The target is the N-terminal SAM-like domain of a phage integrase from Bacillota, and the sequence shown may be only part of the protein: MAIEILKDFEEYLIKEGKMQKTIISYTGDVKMFLDYLKDKGIAFNGNLNRFYITSYKDHLLKENYTISTINKKINSLNAFNQFLILNGLCHERVLAPNKDKIKIAK
The binder is a nanobody, and the first incumbent is this starting design: QVQLQESGGGLVEAGGSLRLSCLGSGLVSSISETGWFRQAPGKEREFVASIDSGDGSTNYADSVKGRFTISRDNAKNTVYLQMSSLKPEDTAVYYCAGVRRRSPIVWGQGTQVTVSS

Computed backbone of the complex, before any changes:
Amino acid sequence: MAIEILKDFEEYLIKEGKMQKTIISYTGDVKMFLDYLKDKGIAFNGNLNRFYITSYKDHLLKENYTISTINKKINSLNAFNQFLILNGLCHERVLAPNKDKIKIAK
Amino acid sequence: QVQLQESGGGLVEAGGSLRLSCLGSGLVSSISETGWFRQAPGKEREFVASIDSGDGSTNYADSVKGRFTISRDNAKNTVYLQMSSLKPEDTAVYYCAGVRRRSPIVWGQGTQVTVSS
Repeated sequence: MAIEILKDFEEYLIKEGKMQKTIISYTGDVKMFLDYLKDKGIAFNGNLNRFYITSYKDHLLKENYTISTINKKINSLNAFNQFLILNGLCHERVLAPNKDKIKIAK
Repeated sequence: QVQLQESGGGLVEAGGSLRLSCLGSGLVSSISETGWFRQAPGKEREFVASIDSGDGSTNYADSVKGRFTISRDNAKNTVYLQMSSLKPEDTAVYYCAGVRRRSPIVWGQGTQVTVSS
């Protein structure tokens, strides 16, 4: 299931005219997220939810990823959410960039 | 640390209702998201519903939308799952789970829900 969804997401990005560098980046970030869910024993059936996103963000913080990198991964997941909606696997926008991106204080 | 304890499971006829409770103890302020999952025999654990500890926003699996409601009572450190219009396919062990900042997910022990036809 998850491998097939990831391949379909790649094809979606190709059809959207994304550059190869962007396709590799987005699919790599989504694969990492799906692997995280698998490692937690959570079945991913194409429906995204806030619990998965909150859990993944806390995992990335624990693994000491930079804020910039985490925010880039949030962008990739936002694109994935849109793909899932368009393919009828997810029925609502789960990613909220204003809520999910970590603010960089100056 | 944090501990979660489910209660409220049992046997109910199809079309009936149950309310599950997830009681948090210990450092419950560390929980940013509380969710319910379920696992039927021979199946993988699946997401049911979740609620954000900050803004209270909720999220549901498609299979339970319109039938289940997640809510919380911060004074009692308890998250509820109100289940209505129950179907035999809702039969499972229901688990409460909490996302904690920079810590592993905490899971409850589970409570059995059995829906008879």

Where on the target does the binder sit? The modelled site is mostly helical. F51 and Y52 offer aromatic surface, and L61 adds a greasy patch. R50, K40, K62 and K99 carry positive charge, D58 carries negative charge, and T54 and S55 are small and polar. Loop residues G41, I42, A43, N47, N49, N64 and H91 complete it. Residues are numbered sequentially along each chain, so binder numbers may differ from antibody schemes.

Every structure and outcome here is a model's prediction, and experiments could disagree. The starting design has no settled placement on the target.

## S50Y with R102P

What happens when S50 in CDR2 becomes tyrosine and R102 in CDR3 becomes proline? This candidate is predicted to bind worse, so the incumbent stays. Neither design settles into a reliable placement, before or after the changes. There are therefore no dependable contacts to explain the drop, and the two changes cannot be told apart.

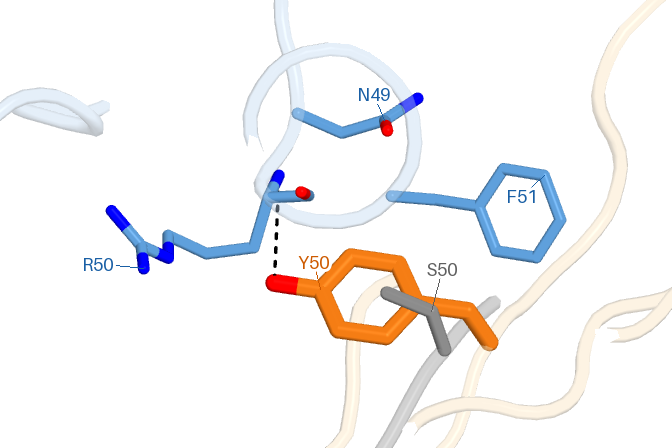
S50Y in close-up, with the old side chain gray, the new one orange and target residues N49, R50 and F51 blue. Only one of the repeated predictions is pictured each time, with dashes for its possible hydrogen bonds; only those that persist from model to model count as bonds in the text.

## R101Y

What does tyrosine do in place of R101 in CDR3? Predicted affinity is far higher, and this candidate becomes the incumbent. R101 has no trustworthy contacts to compare, but Y101 packs against the target's L61. A likely reason is that an aromatic ring suits a greasy leucine better than a charged arginine does.

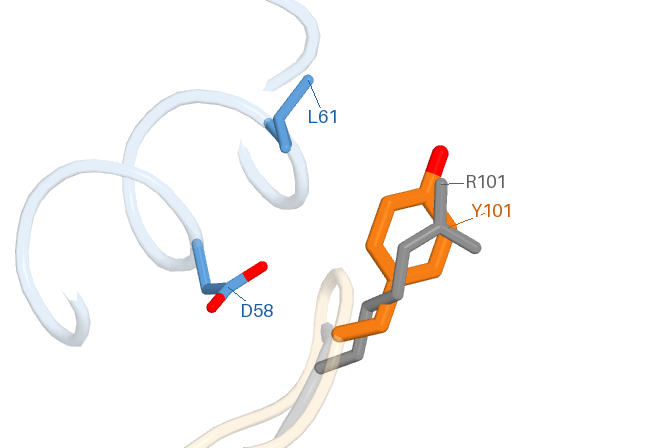
R101Y in close-up, with target residues D58 and L61.

## G35K with R100T

Can G35 in CDR1 become lysine while R100 in CDR3 becomes threonine? The candidate is far inferior by the score, and the incumbent is kept. In the incumbent, G35 lightly touches the target's F51 and R100 lightly touches D58; the variant has no dependable placement. Perhaps a long, charged lysine fits poorly beside aromatic F51, though R100T may share the blame.

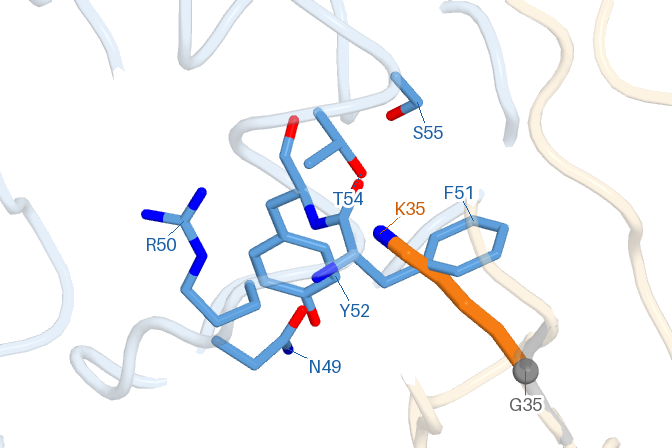
G35K laid onto the earlier design's pose, with target residues N49, R50, F51, Y52, T54 and S55.

## G98R with R100K

How does CDR3 fare with arginine at G98 and lysine at R100? It is predicted to bind far worse, and the incumbent remains. G98 makes only light contact with the target's F51, and R100 only light contact with D58. Once again the variant's placement is unreliable. R100K keeps its positive charge, so the bulk and charge added at G98 are the likelier problem, but this pair does not prove it.

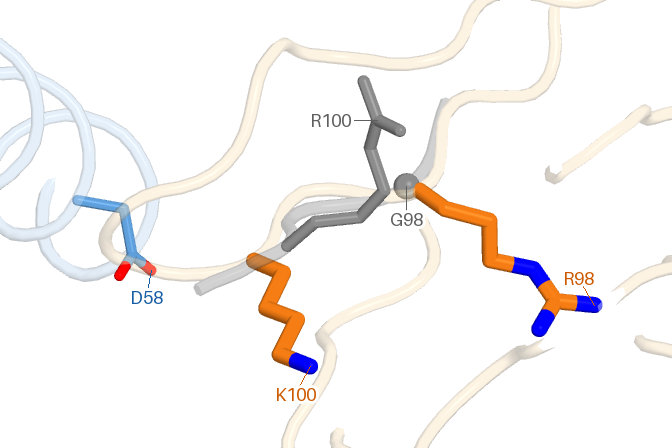
G98R and R100K laid onto the earlier design's pose, with target residue D58.

## D52E with N59S

What if two CDR2 residues change, D52 to glutamate and N59 to serine? Predicted affinity is higher, and the candidate becomes the incumbent. D52 has no lasting contact, whereas E52 forms salt bridges with the target's R50 and K99. N59 gives up packing on N49 and hydrogen bonds to E92 and the backbone of R50; S59 only grazes N49 and R50. The longer acid's new charge pairing may outweigh those losses, although the changes come together.

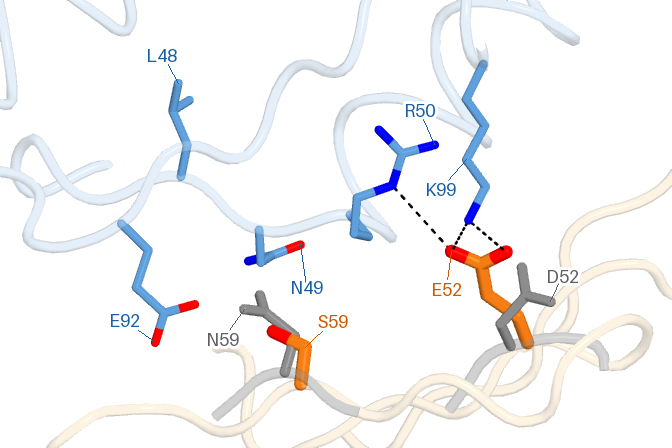
D52E and N59S in close-up, with target residues L48, N49, R50, E92 and K99.

## D55V with R102Q

Do valine at D55 in CDR2 and glutamine at R102 in CDR3 suit the site? By the score this candidate is far inferior, so the incumbent carries on. D55 only skims the target's K99. R102 does more: its backbone hydrogen-bonds to D58, while its side chain packs on L61 and hydrogen-bonds to N64 and the backbone of L61. The variant has no dependable pose in which to trace these contacts. D55V does remove a negative charge near K99, which may hurt, but the two changes cannot be separated.

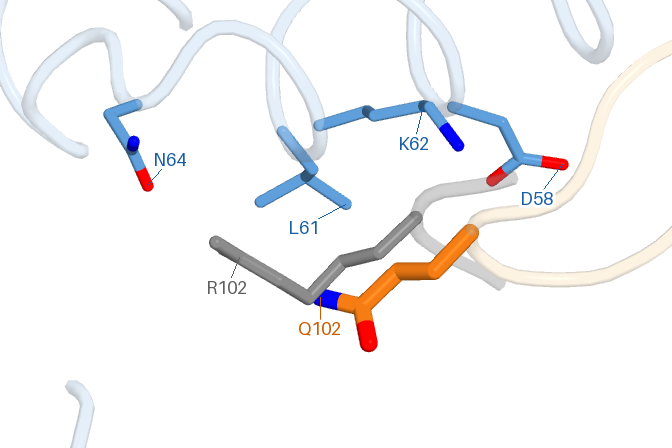
R102Q in close-up, with target residues D58, L61, K62 and N64.

## Y101R with S103R

What do two arginines do in CDR3, at Y101 and S103? The candidate is predicted to bind far worse, and the incumbent stays in place. Y101 packs on the target's L61, and S103 brushes D58 and K62. With both arginines, the model finds no trustworthy placement. Extra positive charge near K62 is a plausible cause, along with the loss of the aromatic ring at L61.

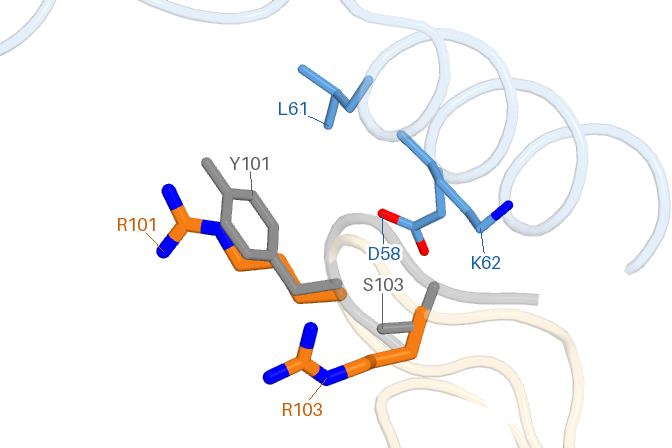
Y101R and S103R in close-up, with target residues D58, L61 and K62.

## E33I with S53T

What follows when E33 in CDR1 becomes isoleucine and S53 in CDR2 becomes threonine? Predicted affinity is higher, and this candidate is the new incumbent. E33 packs on the target's R50 and F51 and hydrogen-bonds to T54 and the backbone of F51. I33 gives up those hydrogen bonds but packs on R50, F51 and T54. A greasy side chain probably suits aromatic F51 better than a charged one. Position 53 has no lasting contact either way, so its share is unclear.

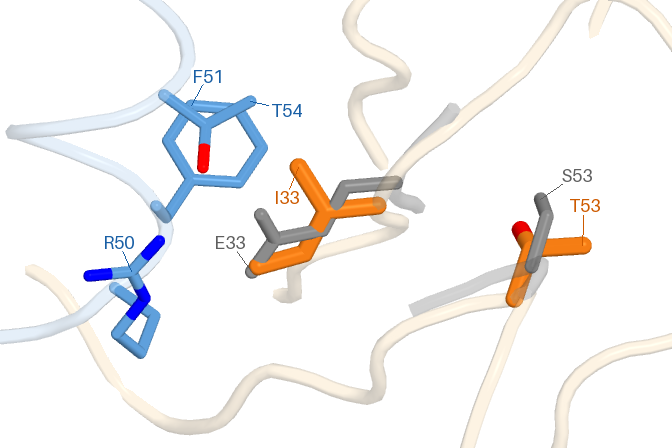
E33I and S53T in close-up, with target residues R50, F51 and T54.

## S59G with P104G

What do two glycines bring, at S59 in CDR2 and P104 in CDR3? The candidate is superior by the score and takes over as the incumbent. S59 barely reached the target's N49 and E92, and G59 has no lasting contact. P104 packed on K62, while G104 instead makes a backbone hydrogen bond to D58. Elsewhere, S50 stops packing on F51 and Y101 on L61. The new bond may help offset these losses, but the gain belongs to the pair.

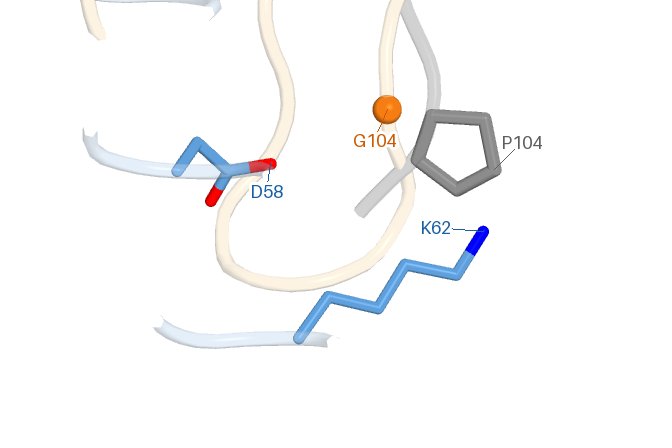
P104G in close-up, with target residues D58 and K62.

## S32D with Y101H

Does it matter if S32 in CDR1 becomes aspartate and Y101 in CDR3 becomes histidine? Predicted affinity is about the same, and the incumbent stays. Residue 32 grazes the target's T54 before and after. Y101 lightly touches D58 and L61, while H101 touches only D58. With such slight contacts at stake, a small effect is unsurprising.

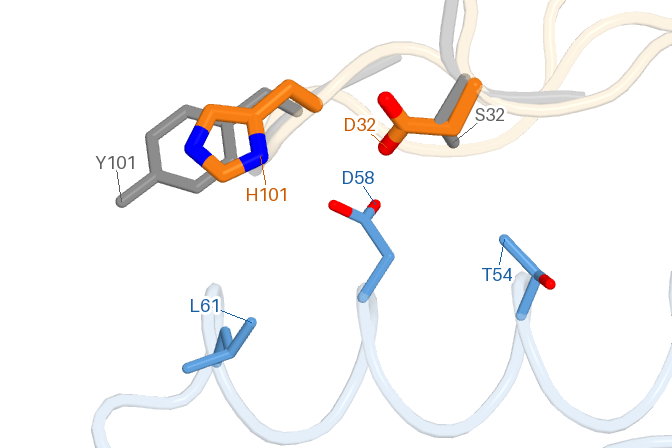
S32D and Y101H in close-up, with target residues T54, D58 and L61.

## V99F with R100Y

Is there room in CDR3 for phenylalanine at V99 and tyrosine at R100? The two designs are predicted to bind about equally well, so the incumbent is kept. F99 packs on the same target residues as V99: F51, T54, S55 and D58. Y100, like R100, only brushes D58. S103 gains a backbone hydrogen bond to D58, but I33 stops packing on T54, F47 stops packing on F51, and D55 loses its salt bridge with K99. These gains and losses may roughly cancel.

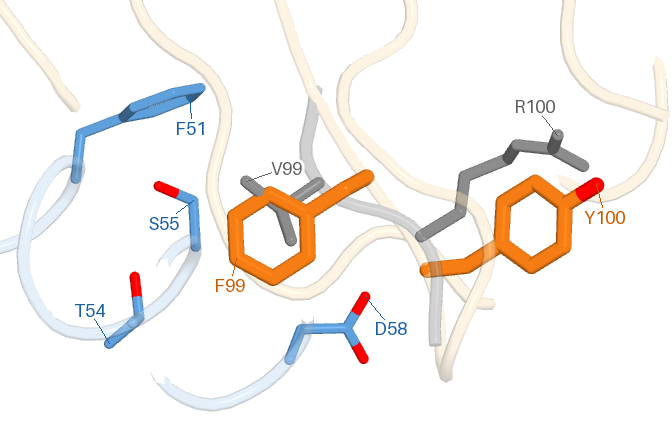
V99F and R100Y in close-up, with target residues F51, T54, S55 and D58.

## R102H with I105L

Can CDR3 take histidine at R102 and leucine at I105? By the score the candidate matches the incumbent, which stays. H102 keeps both the backbone hydrogen bond to the target's D58 and the packing on L61. I105 packs on F51 and S55, L105 on F51 and K40, and S50 regains packing on F51. Both changes preserve the main contacts, which probably explains the tie.

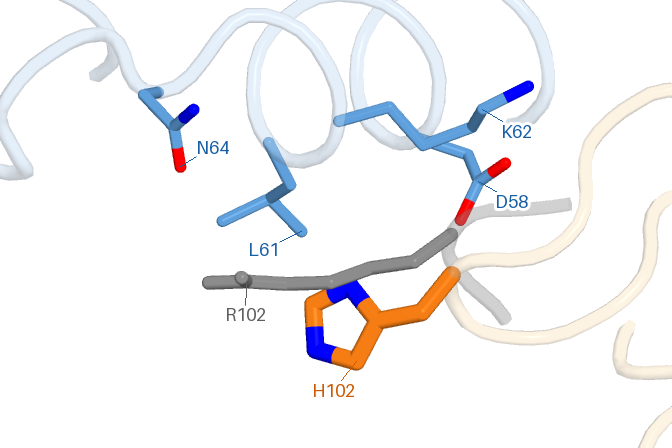
R102H in close-up, with target residues D58, L61, K62 and N64.

## S57A

What does S57 in CDR2 contribute, judged by swapping it for alanine? Predicted binding is essentially unchanged, and the incumbent holds. Neither S57 nor A57 has a lasting contact with the target, so there is little here to gain or lose.

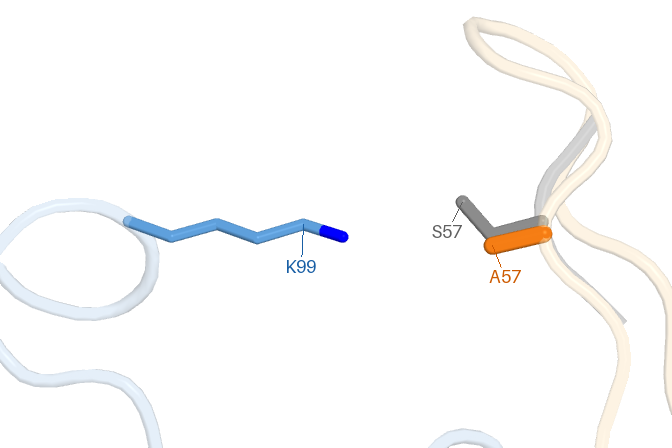
S57A in close-up, with target residue K99.

## S57T

And if S57 becomes threonine instead? This candidate too is level with the incumbent by the score, and it is not carried forward. T57 does reach the target's K99, but only lightly. An uncharged side chain probably has little to offer a lysine.

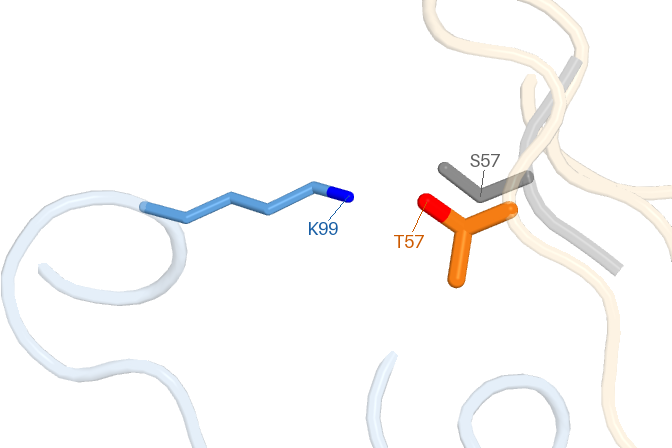
S57T in close-up, with target residue K99.

## D55S

How much rests on D55 in CDR2, if serine replaces it? Predicted affinity hardly moves, and the incumbent remains. D55 forms a salt bridge with the target's K99, which S55 lacks, while I105 gains packing on K40. The incumbent's E52 also pairs with K99, which may be why losing one acid costs so little.

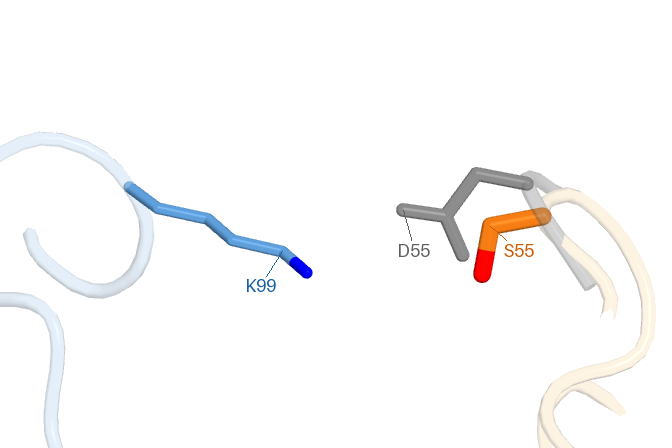
D55S in close-up, with target residue K99.

## R102Y

Does CDR3 need the positive charge of R102, or will tyrosine do? The candidate is predicted to bind about as well, and the incumbent stays. Y102 keeps the backbone hydrogen bond to the target's D58 and the packing on L61, and adds packing on K62. The side chain's charge seems dispensable when those contacts remain.

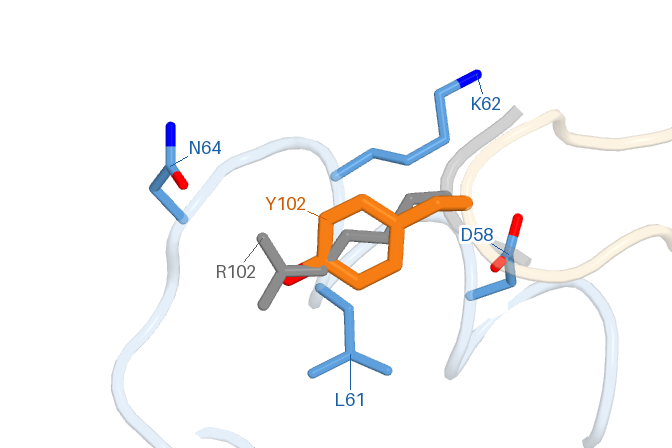
R102Y in close-up, with target residues D58, L61, K62 and N64.

## A97G with I105L

What if CDR3 is trimmed to glycine at A97 and given leucine at I105? The score shows no real difference, and the incumbent is retained. A97 packs on the target's F51, which G97 only grazes. L105 still packs on F51 but no longer on S55, and S50 gains packing on F51. That gain may make up for the weaker contact at 97.

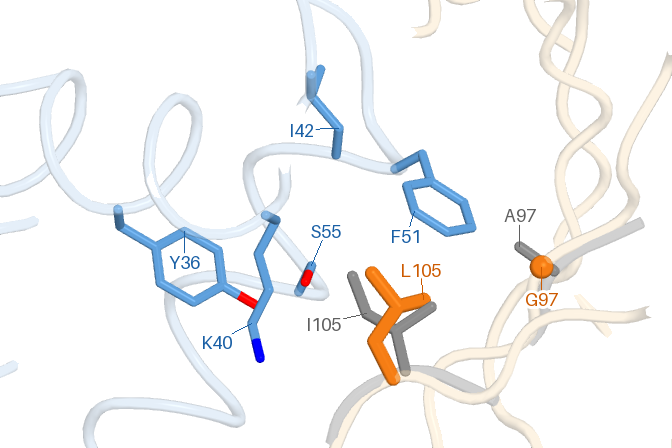
A97G and I105L in close-up, with target residues Y36, K40, I42, F51 and S55.

## What does this target want from a binder?

The overall best is the candidate that introduced S59G with P104G, predicted to bind far better than the start: QVQLQESGGGLVEAGGSLRLSCLGSGLVSSISITGWFRQAPGKEREFVASIETGDGSTGYADSVKGRFTISRDNAKNTVYLQMSSLKPEDTAVYYCAGVRYRSGIVWGQGTQVTVSS

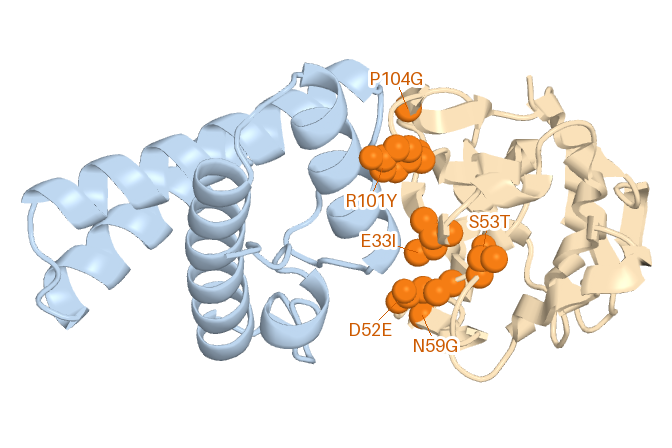
The whole final complex, with the target pale blue, the binder pale orange and side chains that differ from the start as orange spheres.

Which positions carry the interface? The predictions favor a greasy cluster around the target's F51: I33, A97, V99 and I105, with framework residues F37 and F47. Isoleucine at 33 came with S53T, so its credit is provisional. Phenylalanine at 99 and leucine at 105 look tolerable, though each was tried only alongside another change.

What suits the charged residues? Acids in CDR2 suit R50 and K99. E52 pairs with both, though it arrived with N59S. D55 also pairs with K99, yet serine there costs little. Near D58, backbone hydrogen bonds from R102 and G104 do the work. Arginine, histidine and tyrosine all serve at 102, the histidine having been tried with I105L. G104 came with S59G, so its own value is unproven.

What about position 101? Tyrosine is strongly favored over arginine in the starting design, the clearest single-change lesson here. Histidine, tried with S32D, does about as well later on.

What is best avoided? The predictions disfavor lysine at G35, arginine at G98, and arginines at 101 and 103 together. They also disfavor D55V combined with R102Q. The first two were each paired with a change at R100, so the blame is not settled. Position 57 matters little: serine, alanine and threonine score alike.